# Minibinder designs against a Paracoccaceae DNA-packaging protein

A tryptophan near the C-terminus marked one edge of a mostly helical site on the target, a DNA-packaging protein from Paracoccaceae. All structures and outcomes here were computed predictions, not laboratory measurements.

Target sequence: MTAPTLAGLQDHLSFTDDMAGYDVALLEQMLGAATATIERRLGFAVAVQFPAGWPDPLLLAVNMLAAHWYENREVTGAEAREIPFGVADIISDFRDWSF

Starting binder: DDDDEDNEKLLAKILKALDKLAKKMAAKAGDEKEAKKIAKIISRVADSAKRGVKKGVSSRYLRLLYRMIQAMLNS

A model of the two together, with the target as the first chain:
């Protein structure tokens, strides 16, 4: 099972033609960083806890965090330093889940 | 100004997409307890998006988020 990657999402987004505002390499970097951040907050490797693959809510959390950082990397501000509430909620519920 | 109105339309699309995603995720859940947890999680995400629009989150973020949700729906 694969971890979240931009490549799988790009096929469904029709990313290449009308996405001049998106830097593919930067989004992929943000997805990798978001994945590592979420696993650090969870306290476990998702592939170990869920060997059949990432649960869809955790995939959503990765995407939301990556989108948040992508938006805020070009604009300095307090929001760049926060994990969005939706992501924090998902992380909290999955920590309870694994107990 | 026009961007603000676009953000409210984007929000409406995101909320509809999140509802569909919650149903898809709940259908894949192993039991009703998991399905209820998924529904609560997605409801909180929807509330977060509403707050983001009220705070003036960029339309770029909303468009990217919407497209990522659509990709998950289509996968």
């Amino acid at each position: 099972m694969t971890a979240p990657t931009l490549a799988g999402l790009q096929d469904h987004l029709s990313f290449t033609d009308d996405m001049a505002g998106y830097d593919v390499a930067l989004l992929e970097q943000m997805l990798g960083a978001a994945t590592a951040t979420i696993e650090r907050r969870l306290g476990f490797a998702v592939a170990v806890q869920f060997p059949a693959g990432w649960p869809d809510p955790l995939l959503l959390a990765v995407n939301m965090l990556a989108a948040h950082w992508y938006e805020n990397r070009e604009v300095t501000g307090a929001e760049a330093r926060e994990i969005p509430f939706g992501v924090a909620d998902i992380i909290s519920d999955f920590r309870d889940w694994s107990f | 100004d026009d961007d603000d109105e676009d953000n409210e339309k984007l929000l409406a699309k995101i909320l509809k997409a999140l509802d569909k995603l919650a149903k898809k995720m709940a259908a894949k859940a192993g039991d009703e307890k998991e399905a209820k947890k998924i529904a609560k999680i997605i409801s909180r995400v929807a509330d977060s998006a509403k707050r983001g629009v009220k705070k003036g989150v960029s339309s770029r973020y909303l468009r990217l988020l919407y497209r990522m949700i659509q990709a998950m729906l289509n996968s």

The binder had 75 residues in three helices. Its first helix lay against the target's Asp56, Pro57 and Leu60, its second reached from Met64 to Trp97, and its third covered Tyr22, Ala67 and Glu71. Every edit was made in the binder, and each design was compared with the parent sequence, meaning the best one so far.

Design 1. The edit was Arg44 to Leu, and the predicted verdict was stabilizing for binding. Arginine, in the second helix, had rested against the target's Asp89, whereas leucine met Met64, Gly86 and Val87, a nonpolar patch that probably suited it better. The binder's Lys40 also gained a salt bridge to the target's Asp93. The edit was kept.

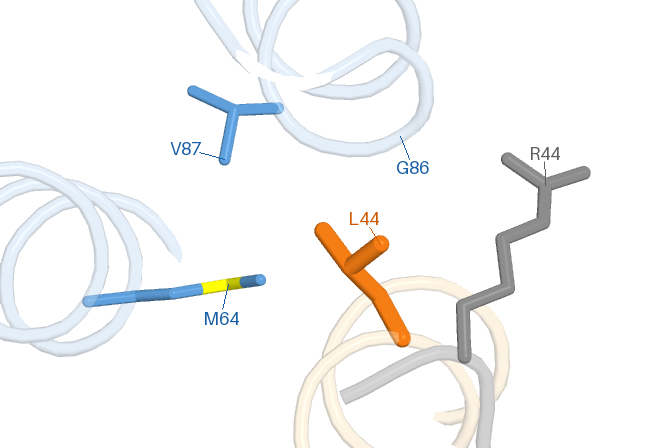
Arg44 to Leu by the target's Met64, Gly86 and Val87, with the old side chain gray, the new one orange and target residues blue. Throughout, dashed lines are the polar contacts of just the one model drawn; the text goes by what most predictions agree on, which may be fewer bonds.

Design 2. Predicted binding after Lys37 to Arg and Tyr61 to Glu was far worse than that of the parent sequence. Lys37, in the second helix, had touched the target's Asp93, Phe94 and Trp97, and Tyr61, in the third, had covered Ala67 and Glu71. No reliable placement emerged. Trading an aromatic ring for an acid beside Glu71 may have been costly, but the edits were not separated.

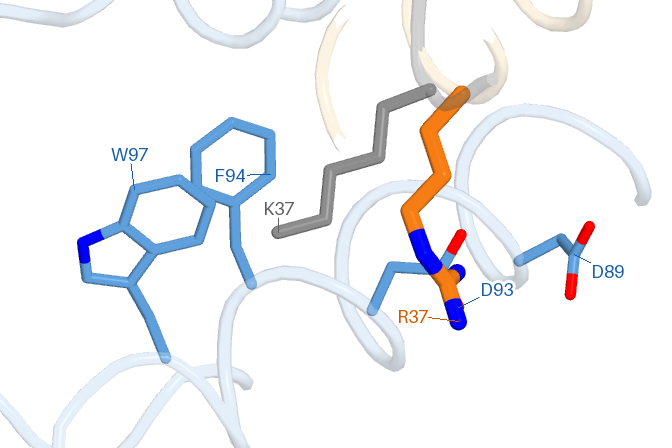
Lys37 to Arg near the target's Asp89, Asp93, Phe94 and Trp97.

Design 3. With Ile41 to Leu and Tyr61 to Glu, the binder was predicted to bind much less tightly. Ile41, in the second helix, had nestled among the target's Pro57, Leu60, Ala61 and Ile90. Again the binding mode was uncertain, casting suspicion on the shared glutamate.

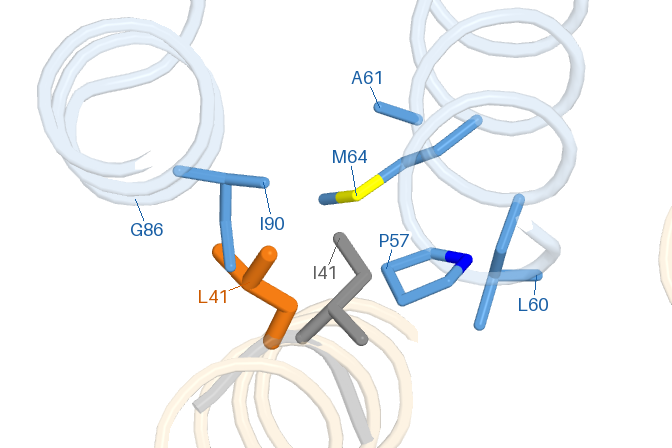
Ile41 to Leu near the target's Pro57, Leu60, Ala61 and Ile90.

Design 4. The modelled outcome of Ile38 to Tyr and Ser58 to Tyr was a large loss of binding. Ile38 had only grazed the target's Pro57, while Ser58, in a loop, had hydrogen-bonded to Glu71. The binder had no convincing position, and either bulky ring could have crowded the interface.

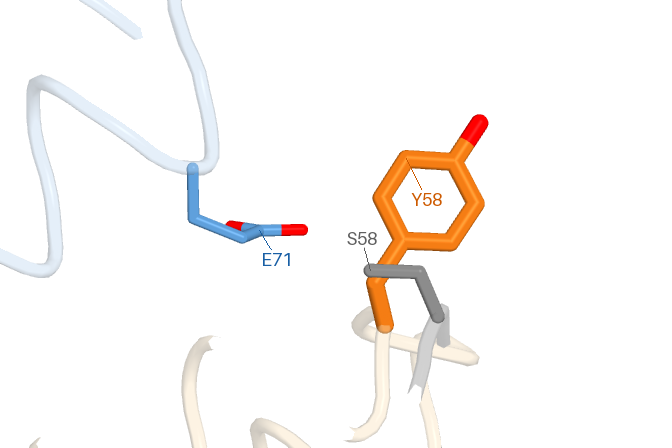
Ser58 to Tyr beside the target's Glu71.

Design 5. The edits were Asp4 to Glu and Tyr61 to Thr, together predicted to destabilize binding. Position 4 made no lasting contact with either side chain. Threonine hydrogen-bonded to the target's Glu71 but lost the tyrosine's contact with Ala67, so it probably covered too little surface in this parent sequence.

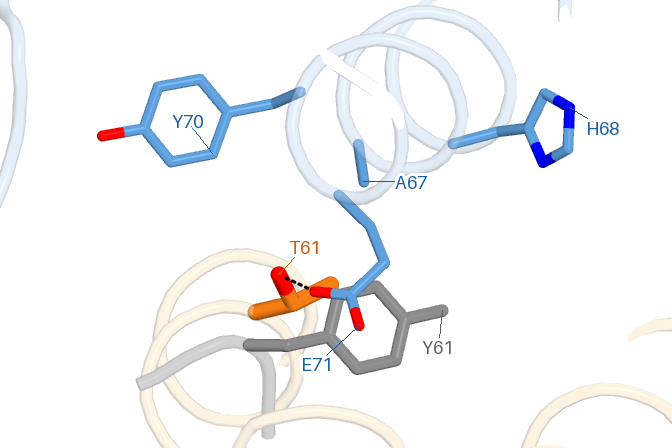
Tyr61 to Thr by the target's Ala67, His68, Tyr70 and Glu71.

Design 6. After Lys37 to Arg, Tyr61 to Glu and Ala71 to Lys, computed binding was far below that of the parent sequence. Ala71, late in the third helix, had touched the target's Leu13. Adding lysine there to the edits of design 2 still gave no dependable complex.

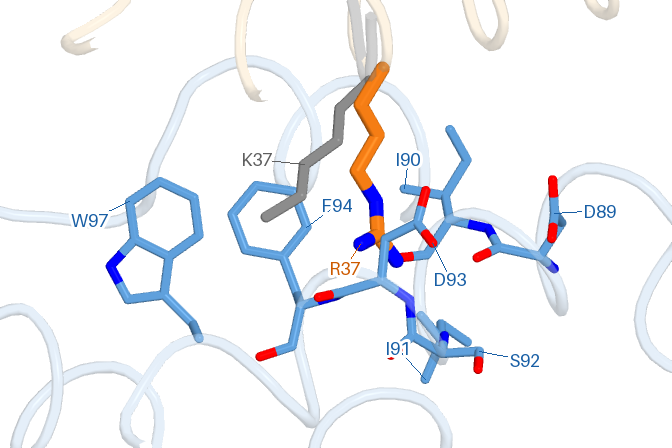
Lys37 to Arg near the target's Asp89, Ile90, Asp93, Phe94 and Trp97.

Design 7. With Lys37 to Arg, Ala49 to Ile and Tyr61 to Glu, the binder was predicted to bind more tightly. Ile49, in the second helix, reached the target's Phe85, where alanine had made no stable contact. Glu61 also met Phe85 and hydrogen-bonded to His68 and Asn72, while Arg37 formed a salt bridge with Asp93 and lay against Trp97. Only Ile49 distinguished this from design 2, suggesting that its nonpolar hold on Phe85 let the polar contacts form. All three edits were kept.

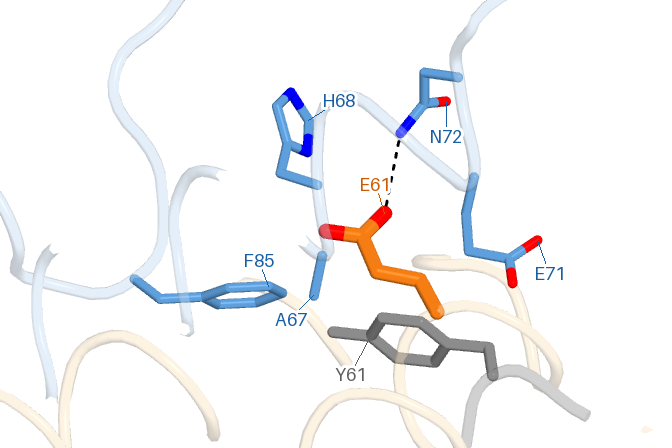
Tyr61 to Glu among the target's Ala67, His68, Glu71, Asn72 and Phe85.

Design 8. The predicted outcome of Arg67 to Leu was no real change in binding. Both side chains lay against the target's Asp18 and Tyr22, so this third-helix position apparently did not need its charge. The parent sequence stayed.

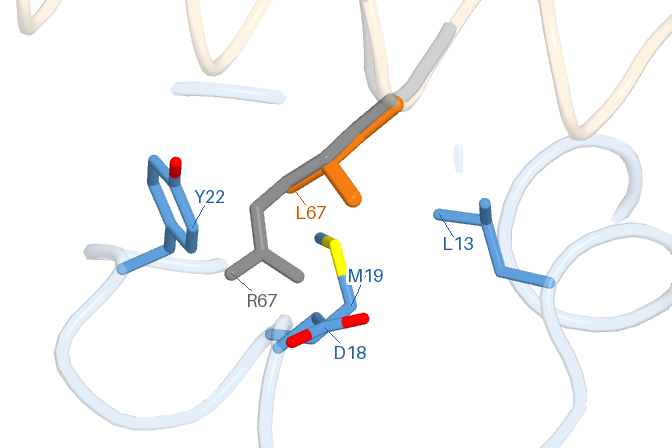
Arg67 to Leu by the target's Leu13, Asp18, Met19 and Tyr22.

Design 9. The edits were Leu18 to Phe, Arg60 to Gln and Met72 to Tyr, and the computed verdict was strongly destabilizing. The binder's Leu18 had brushed the target's Leu60, its Arg60 had formed a salt bridge with Glu71, and its Met72 had fitted against Asp56, Leu59 and Leu60. With no trustworthy pose, the lost charge and the added bulk both remained possible causes.

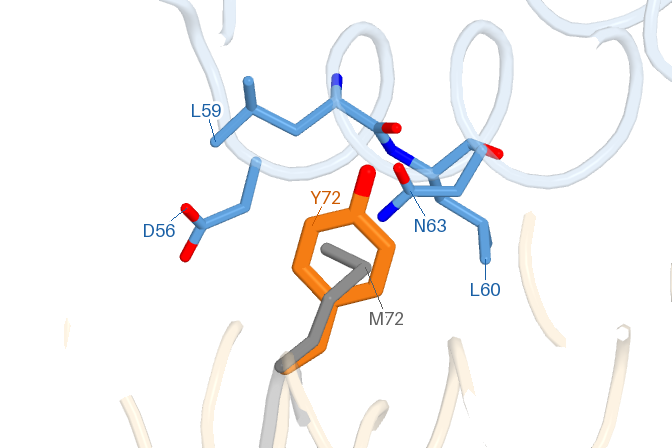
Met72 to Tyr near the target's Asp56, Leu59, Leu60 and Asn63.

Design 10. Predicted binding after Ser75 to Thr was on par with that of the parent sequence. The terminal serine had touched the target's His12, and threonine found no regular partner, so that contact seemed dispensable. The edit was not kept.

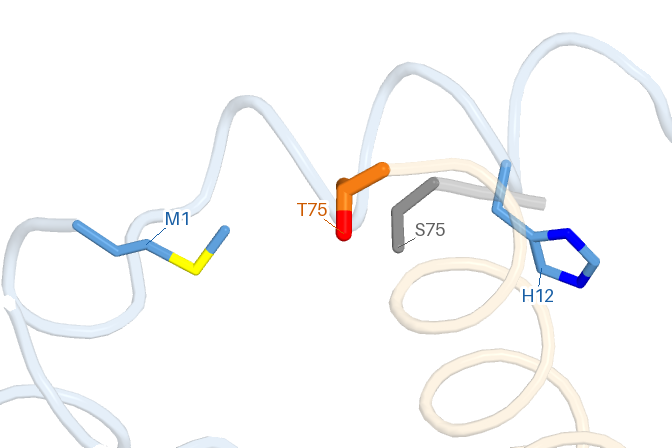
Ser75 to Thr near the target's Met1 and His12.

Design 11. With Glu61 to His and Leu64 to Lys, the binder was expected to bind far less tightly. Glu61 had hydrogen-bonded to the target's His68 and Asn72, and the third helix's Leu64 had sat among Tyr22, Ala67 and Tyr70. The complex could not be placed reliably. A charge in that nonpolar pocket was a plausible cause, though histidine may have contributed.

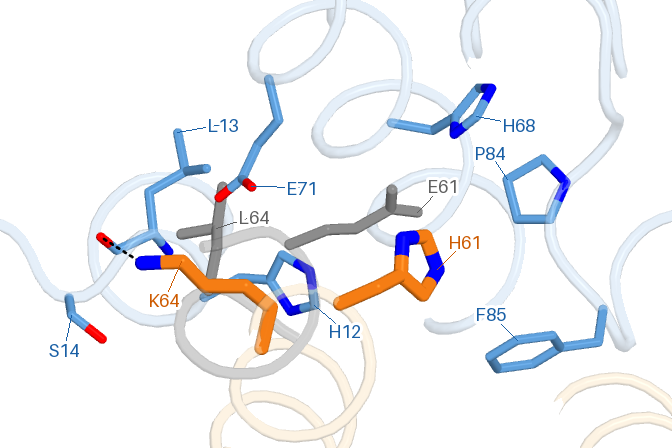
Glu61 to His and Leu64 to Lys, with the target's His12, His68, Glu71 and Phe85.

Design 12. The modelled outcome of Gly52 to Ala and Ala71 to Lys was a gain in binding. Alanine rested on the target's Phe85, which glycine had scarcely reached, and it generally favors helices. Lys71 exchanged the earlier contacts with the target's His12 and Leu13 for Phe15, Met19 and a salt bridge to Asp18. Either edit could have helped, and both were kept.

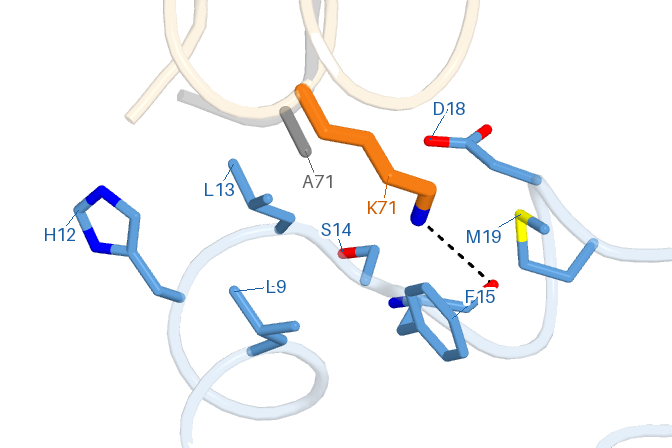
Ala71 to Lys by the target's His12, Leu13, Phe15, Asp18 and Met19.

Design 13. The edits were Asp1 to Ser and Ile41 to Leu, together predicted to stabilize binding. Position 1 stayed clear of the target, and leucine touched the target's Ile90 and Asp93 as isoleucine had. Ala52 and Lys71 even lost some packing, so the contacts did not explain the gain. Both edits were kept.

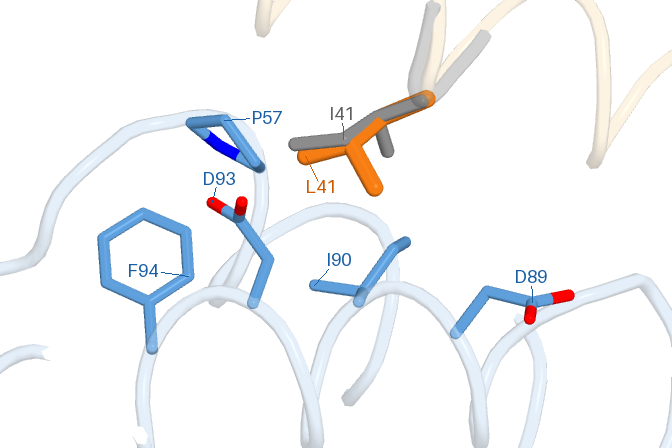
Ile41 to Leu by the target's Pro57, Asp89, Ile90, Asp93 and Phe94.

Design 14. After Glu61 to Thr and Arg67 to Ile, computed binding was level with that of the parent sequence. Threonine lost the target's His68 but retained Glu71, Phe85 and the hydrogen bond to Asn72, while isoleucine touched Tyr22 as arginine had. Threonine seemed better tolerated than in design 5, perhaps because Phe85 was now engaged. Neither edit was kept.

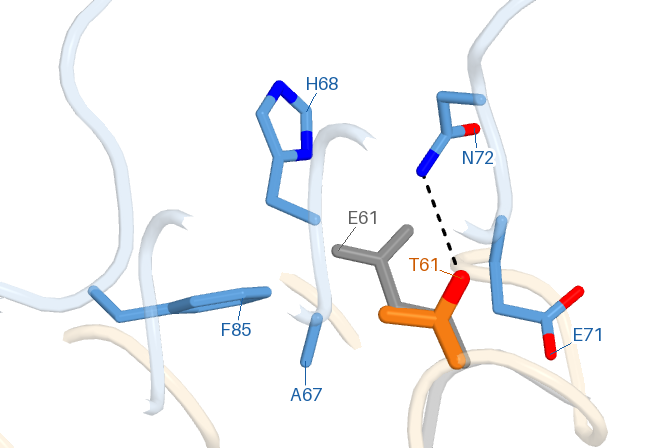
Glu61 to Thr among the target's His68, Glu71, Asn72 and Phe85.

Design 15. With Lys28 to Gly and Leu41 to Phe, the binder was predicted to bind much less tightly. Glycine removed the first helix's salt bridge to the target's Asp56, and phenylalanine added bulk where leucine had met Ile90 and Asp93. No clear binding mode remained to tell the effects apart.

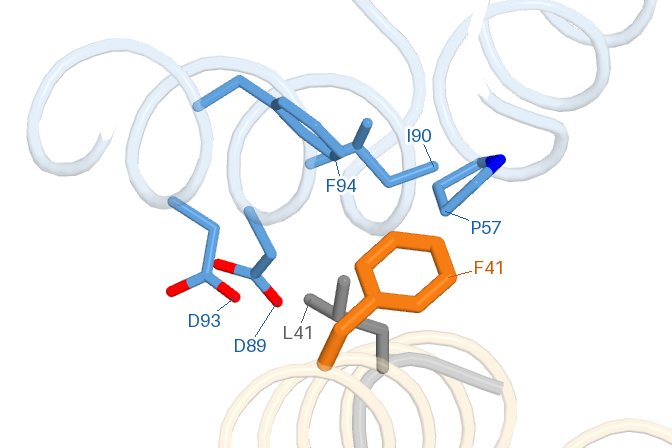
Leu41 to Phe by the target's Pro57, Asp89, Ile90, Asp93 and Phe94.

Design 16. The predicted outcome of Leu21 to Val and Leu41 to Phe was a large loss of binding. Leu21, in the first helix, had leaned on the target's Leu60, which the shorter valine might not reach. The pose was again uncertain. Phe41 looked too large, although it was never tried alone.

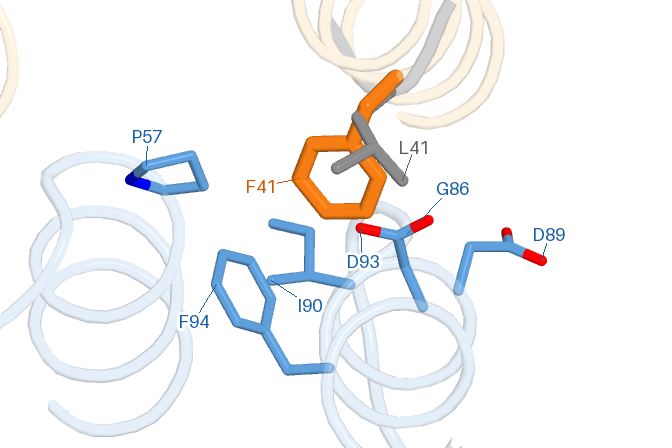
Leu41 to Phe near the target's Pro57, Gly86, Ile90 and Asp93.

Design 17. The edits were Val45 to Ile and Leu64 to Asp, and the modelled verdict was strongly destabilizing. The binder sat differently, with position 45 moving from the target's Met64 and Ile90 to Pro57. Asp64 left the target's Tyr22 and Tyr70 for His12 and Ser14, and lay near the like-charged Glu71. Together with design 11, this suggested that the pocket disfavored either charge, though neither was tested alone.

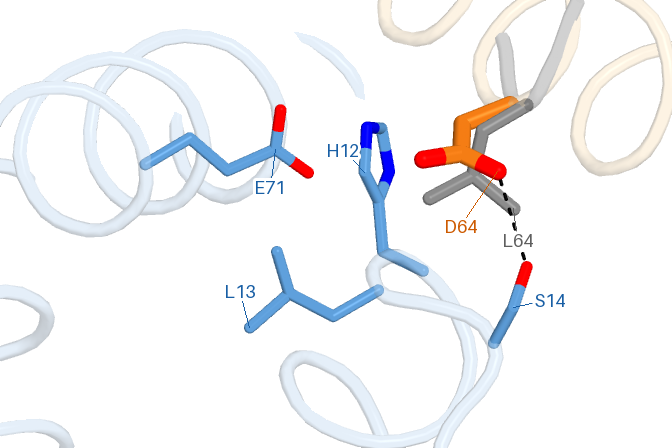
Leu64 to Asp by the target's His12, Leu13, Ser14 and Glu71.

Design 18. Predicted binding after Lys28 to His was far worse than that of the parent sequence. Histidine, shorter and mostly uncharged, lost the salt bridge to the target's Asp56. The binder shifted, and its Leu64 and Arg67 came off the target's Tyr22, suggesting that the salt bridge had helped hold the whole pose.

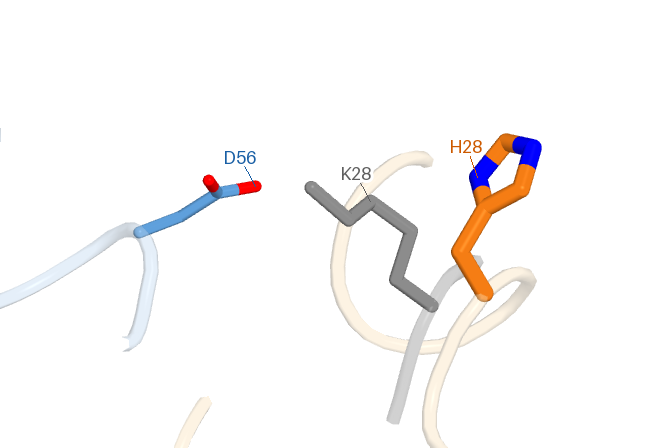
Lys28 to His near the target's Asp56.

The best overall was design 13, with a confidently modelled interface and far better predicted binding than the starting binder. It carried Ser1, Arg37, Leu41, Leu44, Ile49, Ala52, Glu61 and Lys71.

Final binder: SDDDEDNEKLLAKILKALDKLAKKMAAKAGDEKEAKRIAKLISLVADSIKRAVKKGVSSRELRLLYRMIQKMLNS

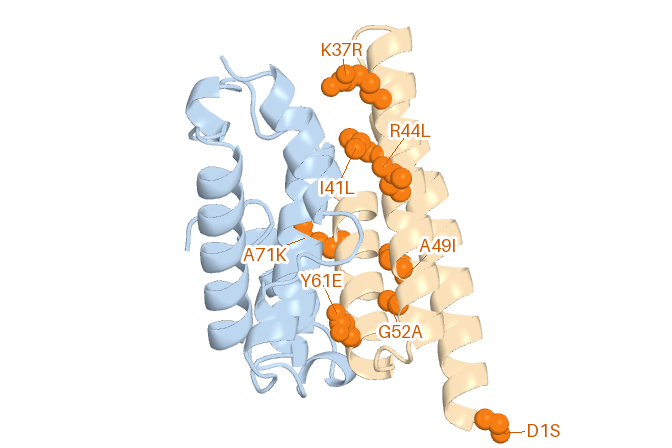
The final complex, with the target pale blue, the binder pale orange and side chains differing from the start as orange spheres.

The predictions favored an aliphatic core on the binder: Leu21, Met25 and Met72 around the target's Leu60, Leu41 and Val45 against Ile90, Ile49 on Phe85, and Leu64 between Tyr22 and Tyr70. Leucine was also preferred to arginine at binder position 44. Around this core, the binder's Lys28, Arg37 and Arg60 paired with the target's Asp56, Asp93 and Glu71, with the clearest evidence for Lys28. Binder position 61 accepted glutamate or threonine bonded to the target's Asn72, but only in designs with Ile49, while positions 67 and 75 tolerated the edits tried.

The predictions argued against losing Lys28 and against Glu61 without Ile49. Less certainly, since the edits came in combination, they disfavored a charge at binder position 64 and aromatic rings at positions 18, 38, 41, 58 and 72.